# Replacements at the Mth938 domain-containing protein interface

The target is Mth938 domain-containing protein, and the binder is a 93-residue minibinder.

Target sequence: MATTPLSNEGAGRKTEDGDGPPSVASPHAKNAKPSDLTSPLITSISWGRIKVHGIIEELKDAKVWPGGGRAWDWGETGTRHNPGIQLADVEELLEHGAQVVVLSRGMDERLRVADSVVKAIESRGVKVHVAETQAAVAIYNELGKEGIAVGALFHSTC

Starting binder sequence: MSRREREVERLRRKLLRALARYAKEAKEYYKKLERSLTEEDKRRFEEFRRLLEEFKRKVEASDSPEELRRLRREIYRRWRDFMAFVVRVMRRQ

The two are predicted to dock like this:
Amino acid sequence: MATTPLSNEGAGRKTEDGDGPPSVASPHAKNAKPSDLTSPLITSISWGRIKVHGIIEELKDAKVWPGGGRAWDWGETGTRHNPGIQLADVEELLEHGAQVVVLSRGMDERLRVADSVVKAIESRGVKVHVAETQAAVAIYNELGKEGIAVGALFHSTC
Amino acid sequence: MSRREREVERLRRKLLRALARYAKEAKEYYKKLERSLTEEDKRRFEEFRRLLEEFKRKVEASDSPEELRRLRREIYRRWRDFMAFVVRVMRRQ
Repeated sequence: MATTPLSNEGAGRKTEDGDGPPSVASPHAKNAKPSDLTSPLITSISWGRIKVHGIIEELKDAKVWPGGGRAWDWGETGTRHNPGIQLADVEELLEHGAQVVVLSRGMDERLRVADSVVKAIESRGVKVHVAETQAAVAIYNELGKEGIAVGALFHSTC
Repeated sequence: MSRREREVERLRRKLLRALARYAKEAKEYYKKLERSLTEEDKRRFEEFRRLLEEFKRKVEASDSPEELRRLRREIYRRWRDFMAFVVRVMRRQ
């Protein structure tokens, strides 16, 4: 395994313990991240349109992770608004080294995230934030600016 | 009711629900973070509360789908900016 990616990521992290509001769980991280694998910022968000730094196309649904991102095709895993985001949707983020994941519920909060899915992600040592899409973008970008290995699933419609 | 009038009503209703949710969540964050807030942070929370009230009044008063769509863009942007501030406060701890 190439070790170069692991040598440059700085550490600096926190925790979020919220109940009630869309939670910004207390950030606690530890980063063991490759130095050149930064999470790409979301540069624009509006109904049905997501711009990700380094991706030319505007996306309706996006997966992002430390070092990259792509269109999120719900057909790959069979995801629907109900019962919502599946653990399978998150696997690619984890494979790319995400230590924190942000799961968006859509602009109108129609995309569900079952507690069992959150718990499954957390059981792998990964912190989870769940929020409607506007807040999810803000959470993701702030964590990414701090160099945290953050991944996300963004749904820019209902 | 005309198509345009139905659009205005749907948009107004959606925006009022979003504003109410933002107000509730901002209040909950204030309570959660209160011991960590500087006086400047508290002013920022109060300014946002007033801004949500102003948006509510503007949304309630408008019958223009164009104005409501402009307000929507501004409301969402200000919510994202506020949430970024909340995350920074939480990360500071």

Every structure and every binding effect described here is a computational prediction, not a measurement.

## Arg91 to Val

Arg91, on the binder's helix 3, packs against the target's Leu143 and Glu146 and forms a salt bridge with Glu146. How does replacing it with Val change affinity for the target?

It probably leaves affinity unchanged, so the starting design remains the current lead. Val91 still packs on Glu146 but cannot pair with its charge. The pose shifts, and the binder's Trp79 and Val87 gain contacts with the target's Ala135 and Leu143. These nonpolar contacts may offset the lost salt bridge.

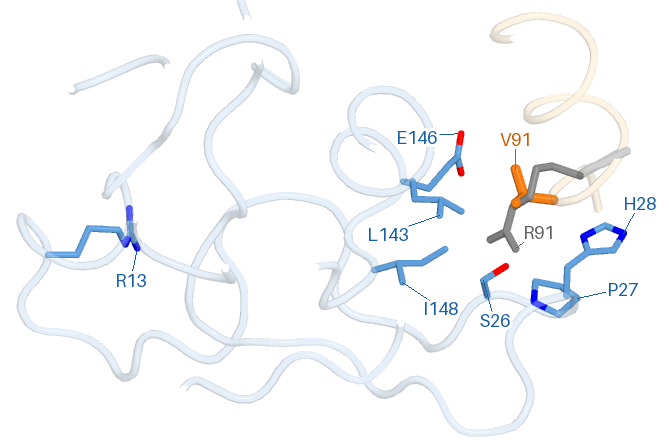
Arg91 to Val in close-up, with the old side chain gray, the new one orange and the target's residues, including Leu143 and Glu146, blue. Each close-up shows one of several predicted models, with close polar atoms joined by dashes; the discussion ignores those that don't recur across predictions.

## Arg21 to Asn

Arg21, on helix 1 of the binder, packs against the target's Glu109 and pairs with its charge. Is replacing it with Asn expected to increase the affinity of the binder for the target?

No; no change is expected, and the current lead stands. Asn21 is shorter and uncharged, and it keeps no steady contact with the target. The pose shifts slightly. This salt bridge seems to contribute little on balance, perhaps because it sits at a polar, exposed edge.

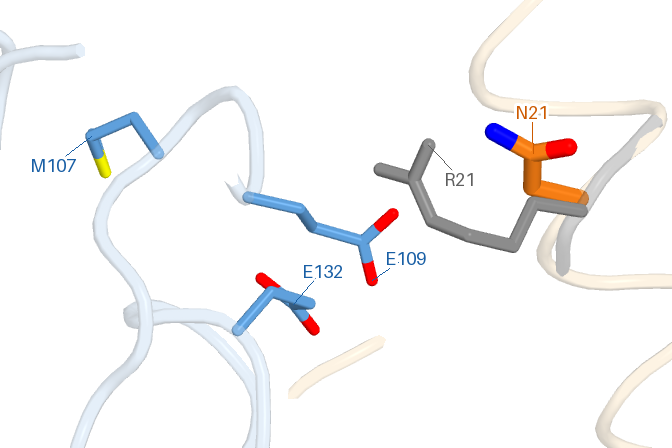
Arg21 to Asn in close-up, with the target's Met107, Glu109 and Glu132.

## Arg80 to Lys, Ala84 to Leu, Arg88 to Gln and Arg91 to Leu

All four positions lie on helix 3. Arg80 packs on the target's Ile45 and Gln134 and hydrogen-bonds to Gln134; Ala84 packs on Glu142; Arg88 and Arg91 form salt bridges with Glu142 and Glu146. Does making all four replacements do anything to binding at all?

Yes, it is predicted to weaken it greatly, so none is kept. The model finds no reliable placement for this mutant, so there are no new contacts to interpret. Losing two positive charges opposite two target acids may contribute, but the four effects cannot be separated.

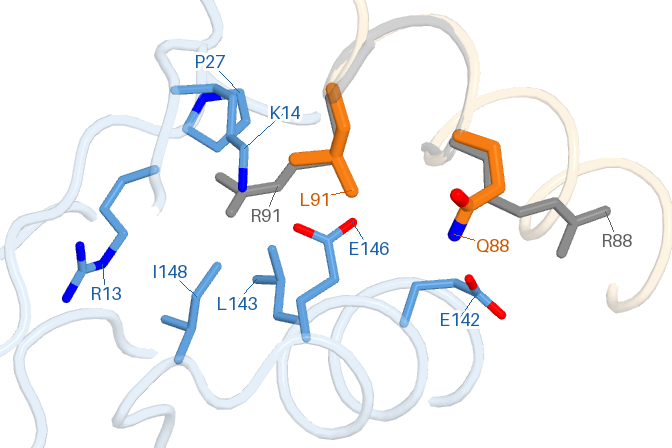
Arg91 to Leu and Arg88 to Gln, with the mutant laid onto the earlier design's pose near the target's Glu142, Leu143 and Glu146.

## Lys14 to Arg, Arg21 to Asn, Met83 to Gln and Arg91 to Asn

In the current lead, Lys14 forms a salt bridge with the target's Asp108, Arg21 one with Glu109, and Arg91 one with Glu146, while Met83 packs on Ala135. Would these four replacements together strengthen how the binder grips the target?

No, the grip is predicted to be much weaker, and the lead is unchanged. Arg21 to Asn was neutral alone, so the trouble probably involves the other changes or their combination. One candidate is Met83 to Gln, which puts a polar group against Ala135. With no dependable pose, that remains a guess.

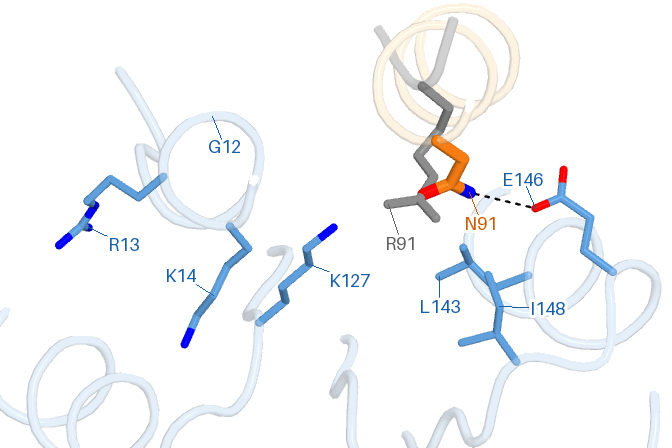
Arg91 to Asn in close-up, with the target's Leu143, Glu146 and Ile148 among the residues drawn.

## Tyr22 to Leu, Tyr29 to Phe, Met83 to Phe and Arg91 to Lys

Tyr22 makes only slight contact with the target's Glu132 and Gln134. Tyr29 packs on Pro21 and hydrogen-bonds to the backbone of Pro22. Met83 packs on Ala135, and Arg91 pairs with Glu146. How would binding to the target shift if the binder took on all four replacements?

It would likely weaken by a large margin, so the lead stays as it was. Lys91 keeps the positive charge, so charge loss there is not the explanation. The modelled pose is too uncertain to show which replacement does the harm.

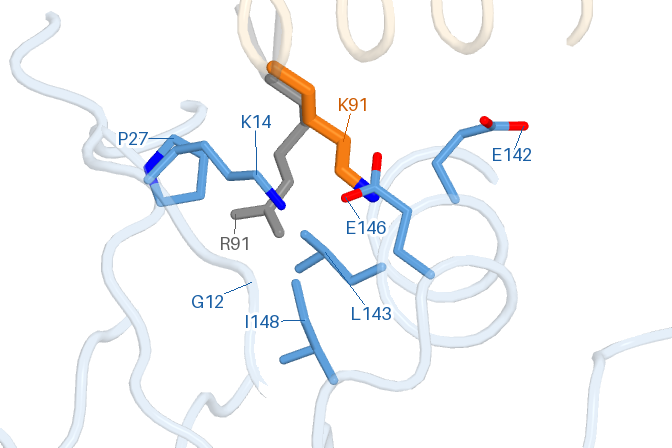
Arg91 to Lys, with the mutant laid onto the earlier design's pose near the target's Glu142, Leu143 and Glu146.

## Arg73 to Glu

Arg73, on helix 3, has no steady contact with the target. Does replacing it with Glu give this binder better affinity for the target than the current lead has?

Yes, better affinity is predicted, and Glu73 is carried forward. It packs on the target's Ser46 and its side chain hydrogen-bonds to the backbone of Trp47. The binder's Arg72 also comes to pack on Trp47 as the pose shifts. The likely gain is that an acidic side chain finds a polar partner where Arg had none.

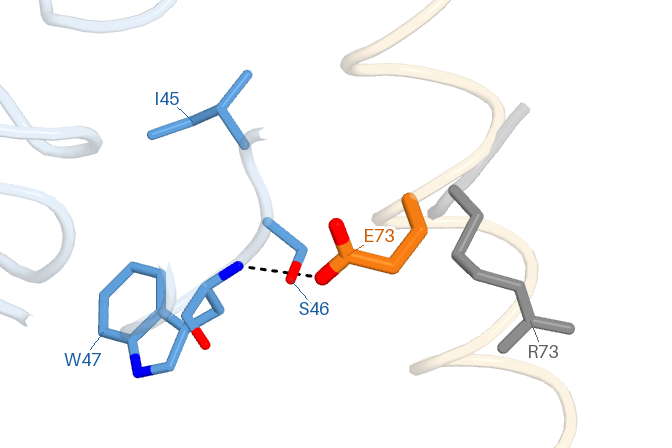
Arg73 to Glu in close-up, with the target's Ile45, Ser46 and Trp47.

## Val87 to Gly

Val87, on helix 3, packs against the target's Ile139 and Glu142. How does replacing it with Gly change affinity for the target?

It probably lowers it, and by a large margin; Val87 stays. Gly87 only grazes Glu142, and the whole binder settles into a different pose. Gly has no side chain to fill the space beside Ile139, and it also tends to loosen helices, so either effect could be at work.

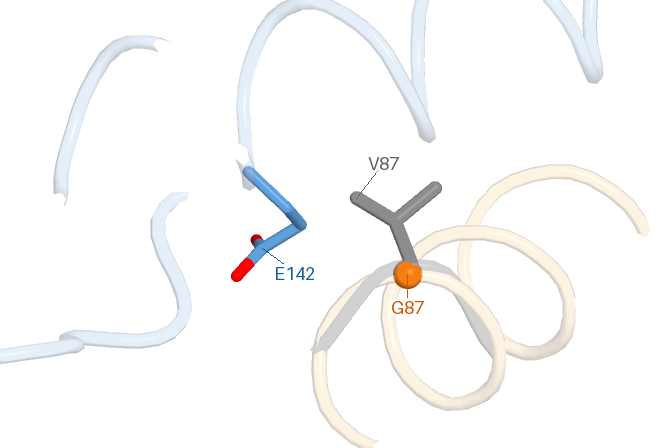
Val87 to Gly, with the old binder laid onto the new pose near the target's Glu142.

## Tyr76 to Phe

Tyr76, on helix 3, packs on the target's Met107 and Gln134. Is replacing it with Phe, which removes only the hydroxyl, expected to increase the affinity of the binder for the target?

No; no change is expected, and the lead keeps Tyr76. Phe76 packs on the same two residues after a small shift in pose. The aromatic ring probably does most of the work here, with the hydroxyl adding little.

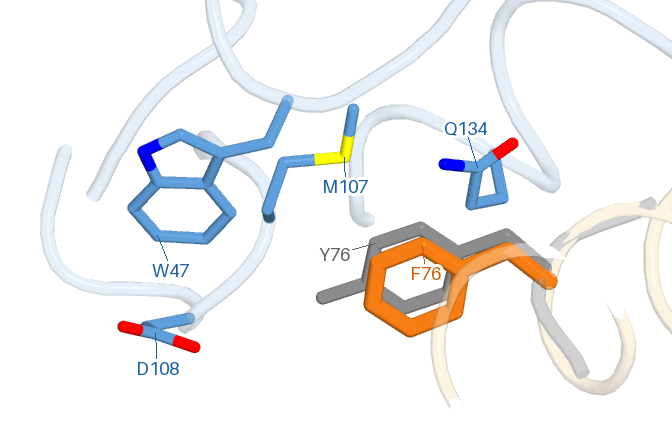
Tyr76 to Phe in close-up, with the target's Trp47, Met107, Asp108 and Gln134.

## Glu28 to Gly, Lys32 to Thr, Arg80 to His and Gln93 to Phe

Glu28 grazes the target's Ala2, and Lys32 packs on Pro21. Arg80 packs on Ile45, Gln134 and Val137 and hydrogen-bonds to Gln134. Gln93, in the terminal loop, has no steady contact. Does this set of replacements do anything to binding at all?

Yes, it is predicted to weaken it severely, and none is kept. His80 packs on Val137 and Ala138 but loses Ile45 and the Gln134 hydrogen bond; Gly28, Thr32 and Phe93 touch nothing steadily. Glu73 also loses its packing on Ser46. The shorter His may not reach what Arg does, though the set doesn't isolate it.

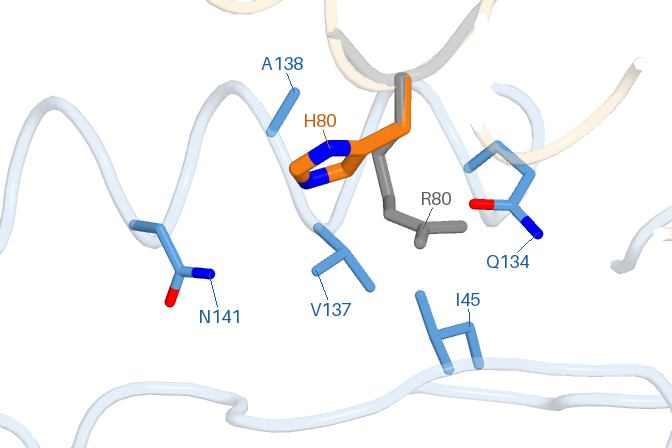
Arg80 to His in close-up, with the target's Ile45, Gln134, Val137 and Ala138 among the residues drawn.

## Glu73 to Asp

Glu73 packs on the target's Ser46 and hydrogen-bonds to the backbone of Trp47. Would replacing it with Asp, the same charge on a shorter side chain, strengthen how the binder grips the target?

No, it is predicted to weaken the grip, so Glu73 stays. Asp73 makes no steady contact, and Arg72 loses its packing on Trp47. Since the charge is unchanged, the likely cause is length: Asp appears too short to reach.

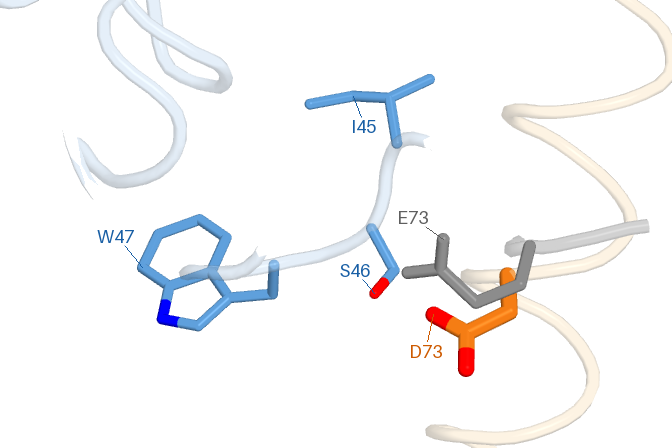
Glu73 to Asp in close-up, with the target's Ile45, Ser46 and Trp47.

## Lys14 to Phe, Glu25 to Arg, Tyr76 to Phe and Trp79 to Tyr

Lys14 packs on the target's Asp108. Glu25 sits near Glu109, a like charge. Tyr76 packs on Met107 and Gln134, and Trp79 packs on Gln134 and hydrogen-bonds to Glu132. How would binding to the target shift if the binder took on all four replacements?

It would probably strengthen, and all four are carried forward. Phe14 packs on Trp47, Met107 and Asp108; Phe76 adds Trp47 to its contacts; Arg25 and Tyr79 touch their neighbors only lightly. Arg17 gains a salt bridge with Asp108. More aromatic surface near Trp47 and Met107, and a like-charge clash removed, plausibly help, but the credit belongs to the set.

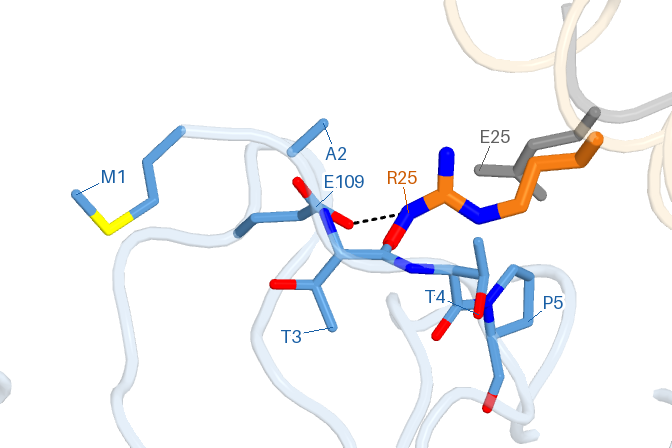
Glu25 to Arg in close-up, with the target's Ala2, Thr3, Thr4 and Glu109 among the residues drawn.

## Tyr29 to Phe

In the current lead, Tyr29 only grazes the target's Leu6. Does replacing it with Phe give this binder better affinity for the target than the current lead has?

No, about equal affinity is predicted, and Tyr29 stays. Phe29 has no steady contact, while the binder's Tyr79 comes to pack on Glu132 in a slightly shifted pose. With so little contact to begin with, there was probably little to lose.

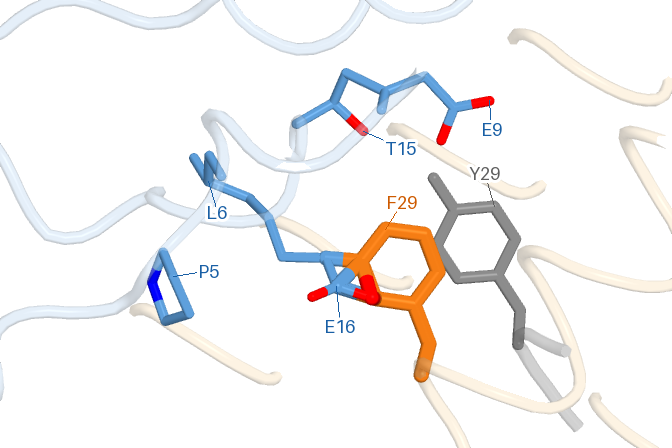
Tyr29 to Phe in close-up, with the target's Leu6 and its neighbors.

## Met90 to Glu

Met90, on helix 3, lightly touches the target's Ala11. How does replacing it with Glu change affinity for the target?

It probably leaves affinity unchanged, and Met90 stays. This is despite several new contacts: Glu90 packs on Ser23, Val24 and Ala25 and hydrogen-bonds to Ser23 and to the backbone of Val24. The contacts alone don't explain why these bring no predicted gain; the cost of burying a charge may cancel them.

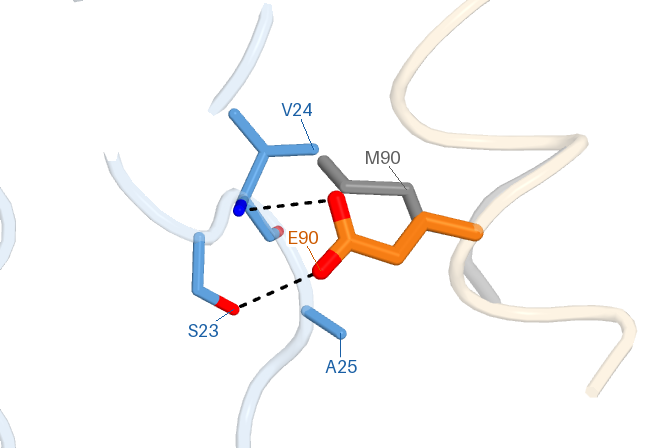
Met90 to Glu, with the old binder laid onto the new pose near the target's Ser23, Val24 and Ala25.

## Lys32 to Ala, Arg72 to Ile, Tyr79 to Val and Arg80 to Ala

Lys32 has no steady contact. Arg72 packs on the target's Trp47, Tyr79 grazes Glu132, Gln134 and Ala135, and Arg80 packs on Ile45, Gln134 and Val137 with a hydrogen bond to Gln134. Is this set expected to increase the affinity of the binder for the target?

No; a decrease is expected, and none is kept. Ile72 and Ala80 keep only faint contacts, though Val79 packs on Gln134. Phe14 loses Met107 and Asp108, and Arg17 loses its salt bridge, while Arg21, Tyr22 and Arg25 gain contacts that evidently don't compensate. Cutting back Arg80's long side chain is a plausible contributor.

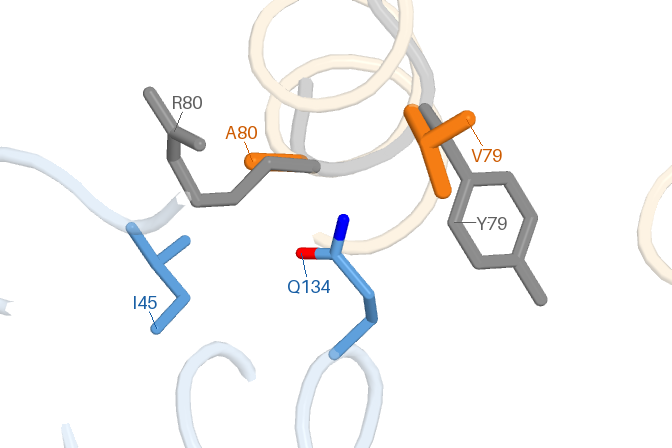
Arg80 to Ala and Tyr79 to Val, with the old binder laid onto the new pose near the target's Ile45 and Gln134.

## Arg25 to Lys, Glu28 to Leu, Arg72 to His and Tyr79 to Ser

Arg25 lightly touches the target's Ala2, Thr3, Thr4 and Glu109; Glu28 has no steady contact; Arg72 packs on Trp47; Tyr79 grazes Glu132, Gln134 and Ala135. Does this set of replacements do anything to binding at all?

Yes, it is predicted to weaken it greatly, and the lead is unchanged. No trustworthy pose emerges, so the contacts cannot say why. Lys25 preserves the charge, which makes the loss of bulk at 72 and 79 a more natural suspicion, but only that.

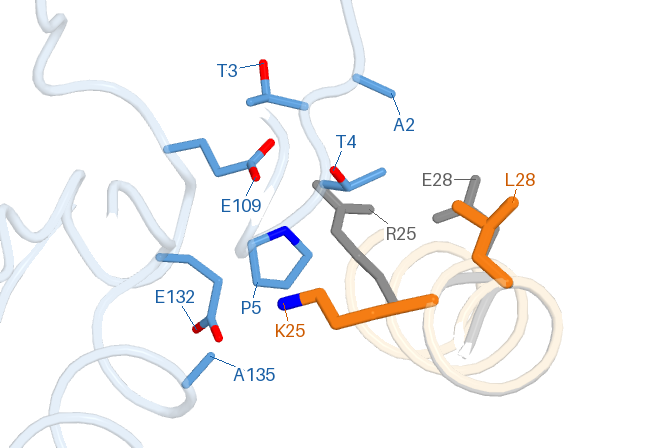
Arg25 to Lys and Glu28 to Leu, with the mutant laid onto the earlier design's pose near the target's Ala2, Thr3, Thr4 and Glu109.

## Phe14 to Met, Tyr22 to Phe, Phe76 to Leu and Arg91 to Lys

Phe14 packs on the target's Trp47, Met107 and Asp108, and Phe76 on Trp47, Met107 and Gln134. Tyr22 grazes Glu132 and Gln134, and Arg91 pairs with Glu146. Would these replacements together strengthen how the binder grips the target?

No, they are predicted to weaken the grip by a large margin, and none is kept. The modelled placement is unreliable. Two aromatic rings near Trp47 are lost at once, which may matter, since Met and Leu are nonpolar but not aromatic.

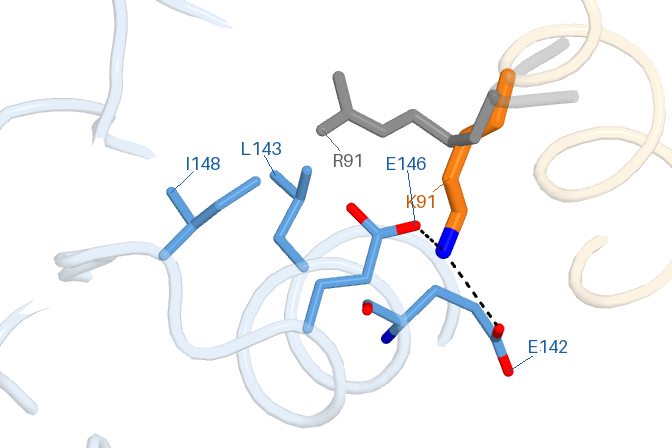
Arg91 to Lys in close-up, with the target's Glu142, Leu143, Glu146 and Ile148.

## Arg17 to Gly, Arg25 to Tyr, Tyr29 to Asn and Phe76 to Tyr

Arg17 forms a salt bridge with the target's Asp108, though Arg110 lies close by. Arg25 lightly touches Ala2, Thr3, Thr4 and Glu109, Tyr29 grazes Leu6, and Phe76 packs on Trp47, Met107 and Gln134. How would binding to the target shift if the binder took on this set?

It would likely weaken, so the lead stays. Tyr25 packs on Asn8 and hydrogen-bonds to Glu109, and Arg21 takes up a salt bridge with Asp108. Against that, Tyr76 loses Trp47, Phe14 loses Met107, and Glu73 loses its hydrogen bond to the Trp47 backbone. Weaker contact around Trp47 is the likely common thread.

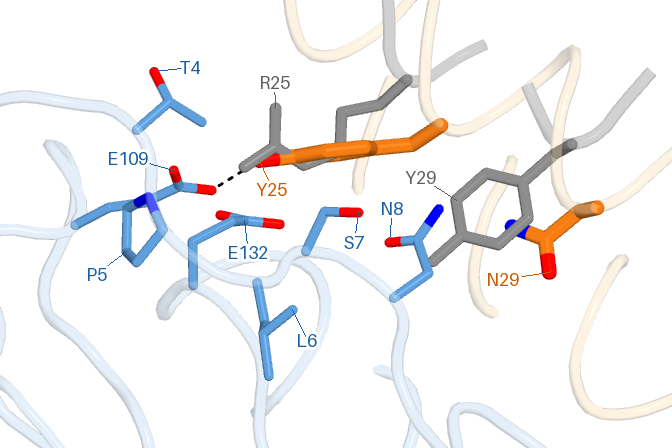
Arg25 to Tyr and Tyr29 to Asn in close-up, with the target's Asn8 and Glu109 among the residues drawn.

## The overall best

The best design carries Phe14, Arg25, Glu73, Phe76 and Tyr79, and is predicted to bind better than the starting one.

Final binder sequence: MSRREREVERLRRFLLRALARYAKRAKEYYKKLERSLTEEDKRRFEEFRRLLEEFKRKVEASDSPEELRRLREEIFRRYRDFMAFVVRVMRRQ

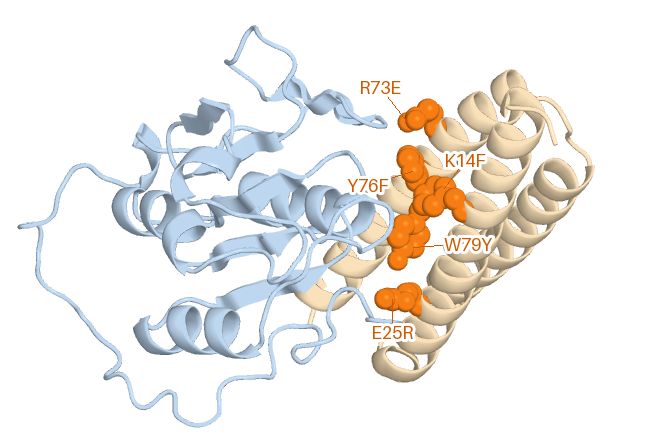
The whole final complex, with the target pale blue, the binder pale orange and the side chains that differ from the start shown as orange spheres.

## What this target wants from a binder

The clearest lessons come from single replacements. The predictions favor Glu at 73, long enough to reach Ser46 and the Trp47 backbone; Asp is too short and Arg finds no partner. They also favor a real nonpolar side chain at 87, beside Ile139 and Glu142, and Gly should be avoided there.

Around Trp47 and Met107, the predictions favor aromatic side chains at 14 and 76. Tyr and Phe rank alike at 76 when swapped alone, and the case for Phe14 rests on grouped changes. Arg80, spanning Ile45, Gln134 and Val137, is worth keeping: Lys, His and Ala all appear only in weakened mutants, though never alone. The same caution applies to Arg72, Met83, Ala84 and Arg88.

Other positions look tolerant. Arg21 to Asn, Tyr29 to Phe, Met90 to Glu and Arg91 to Val each leave predicted affinity about level, so a visible salt bridge or hydrogen bond is no guarantee of importance. What to avoid is shortening side chains that reach the target, and changing several contact positions on helix 3 at once.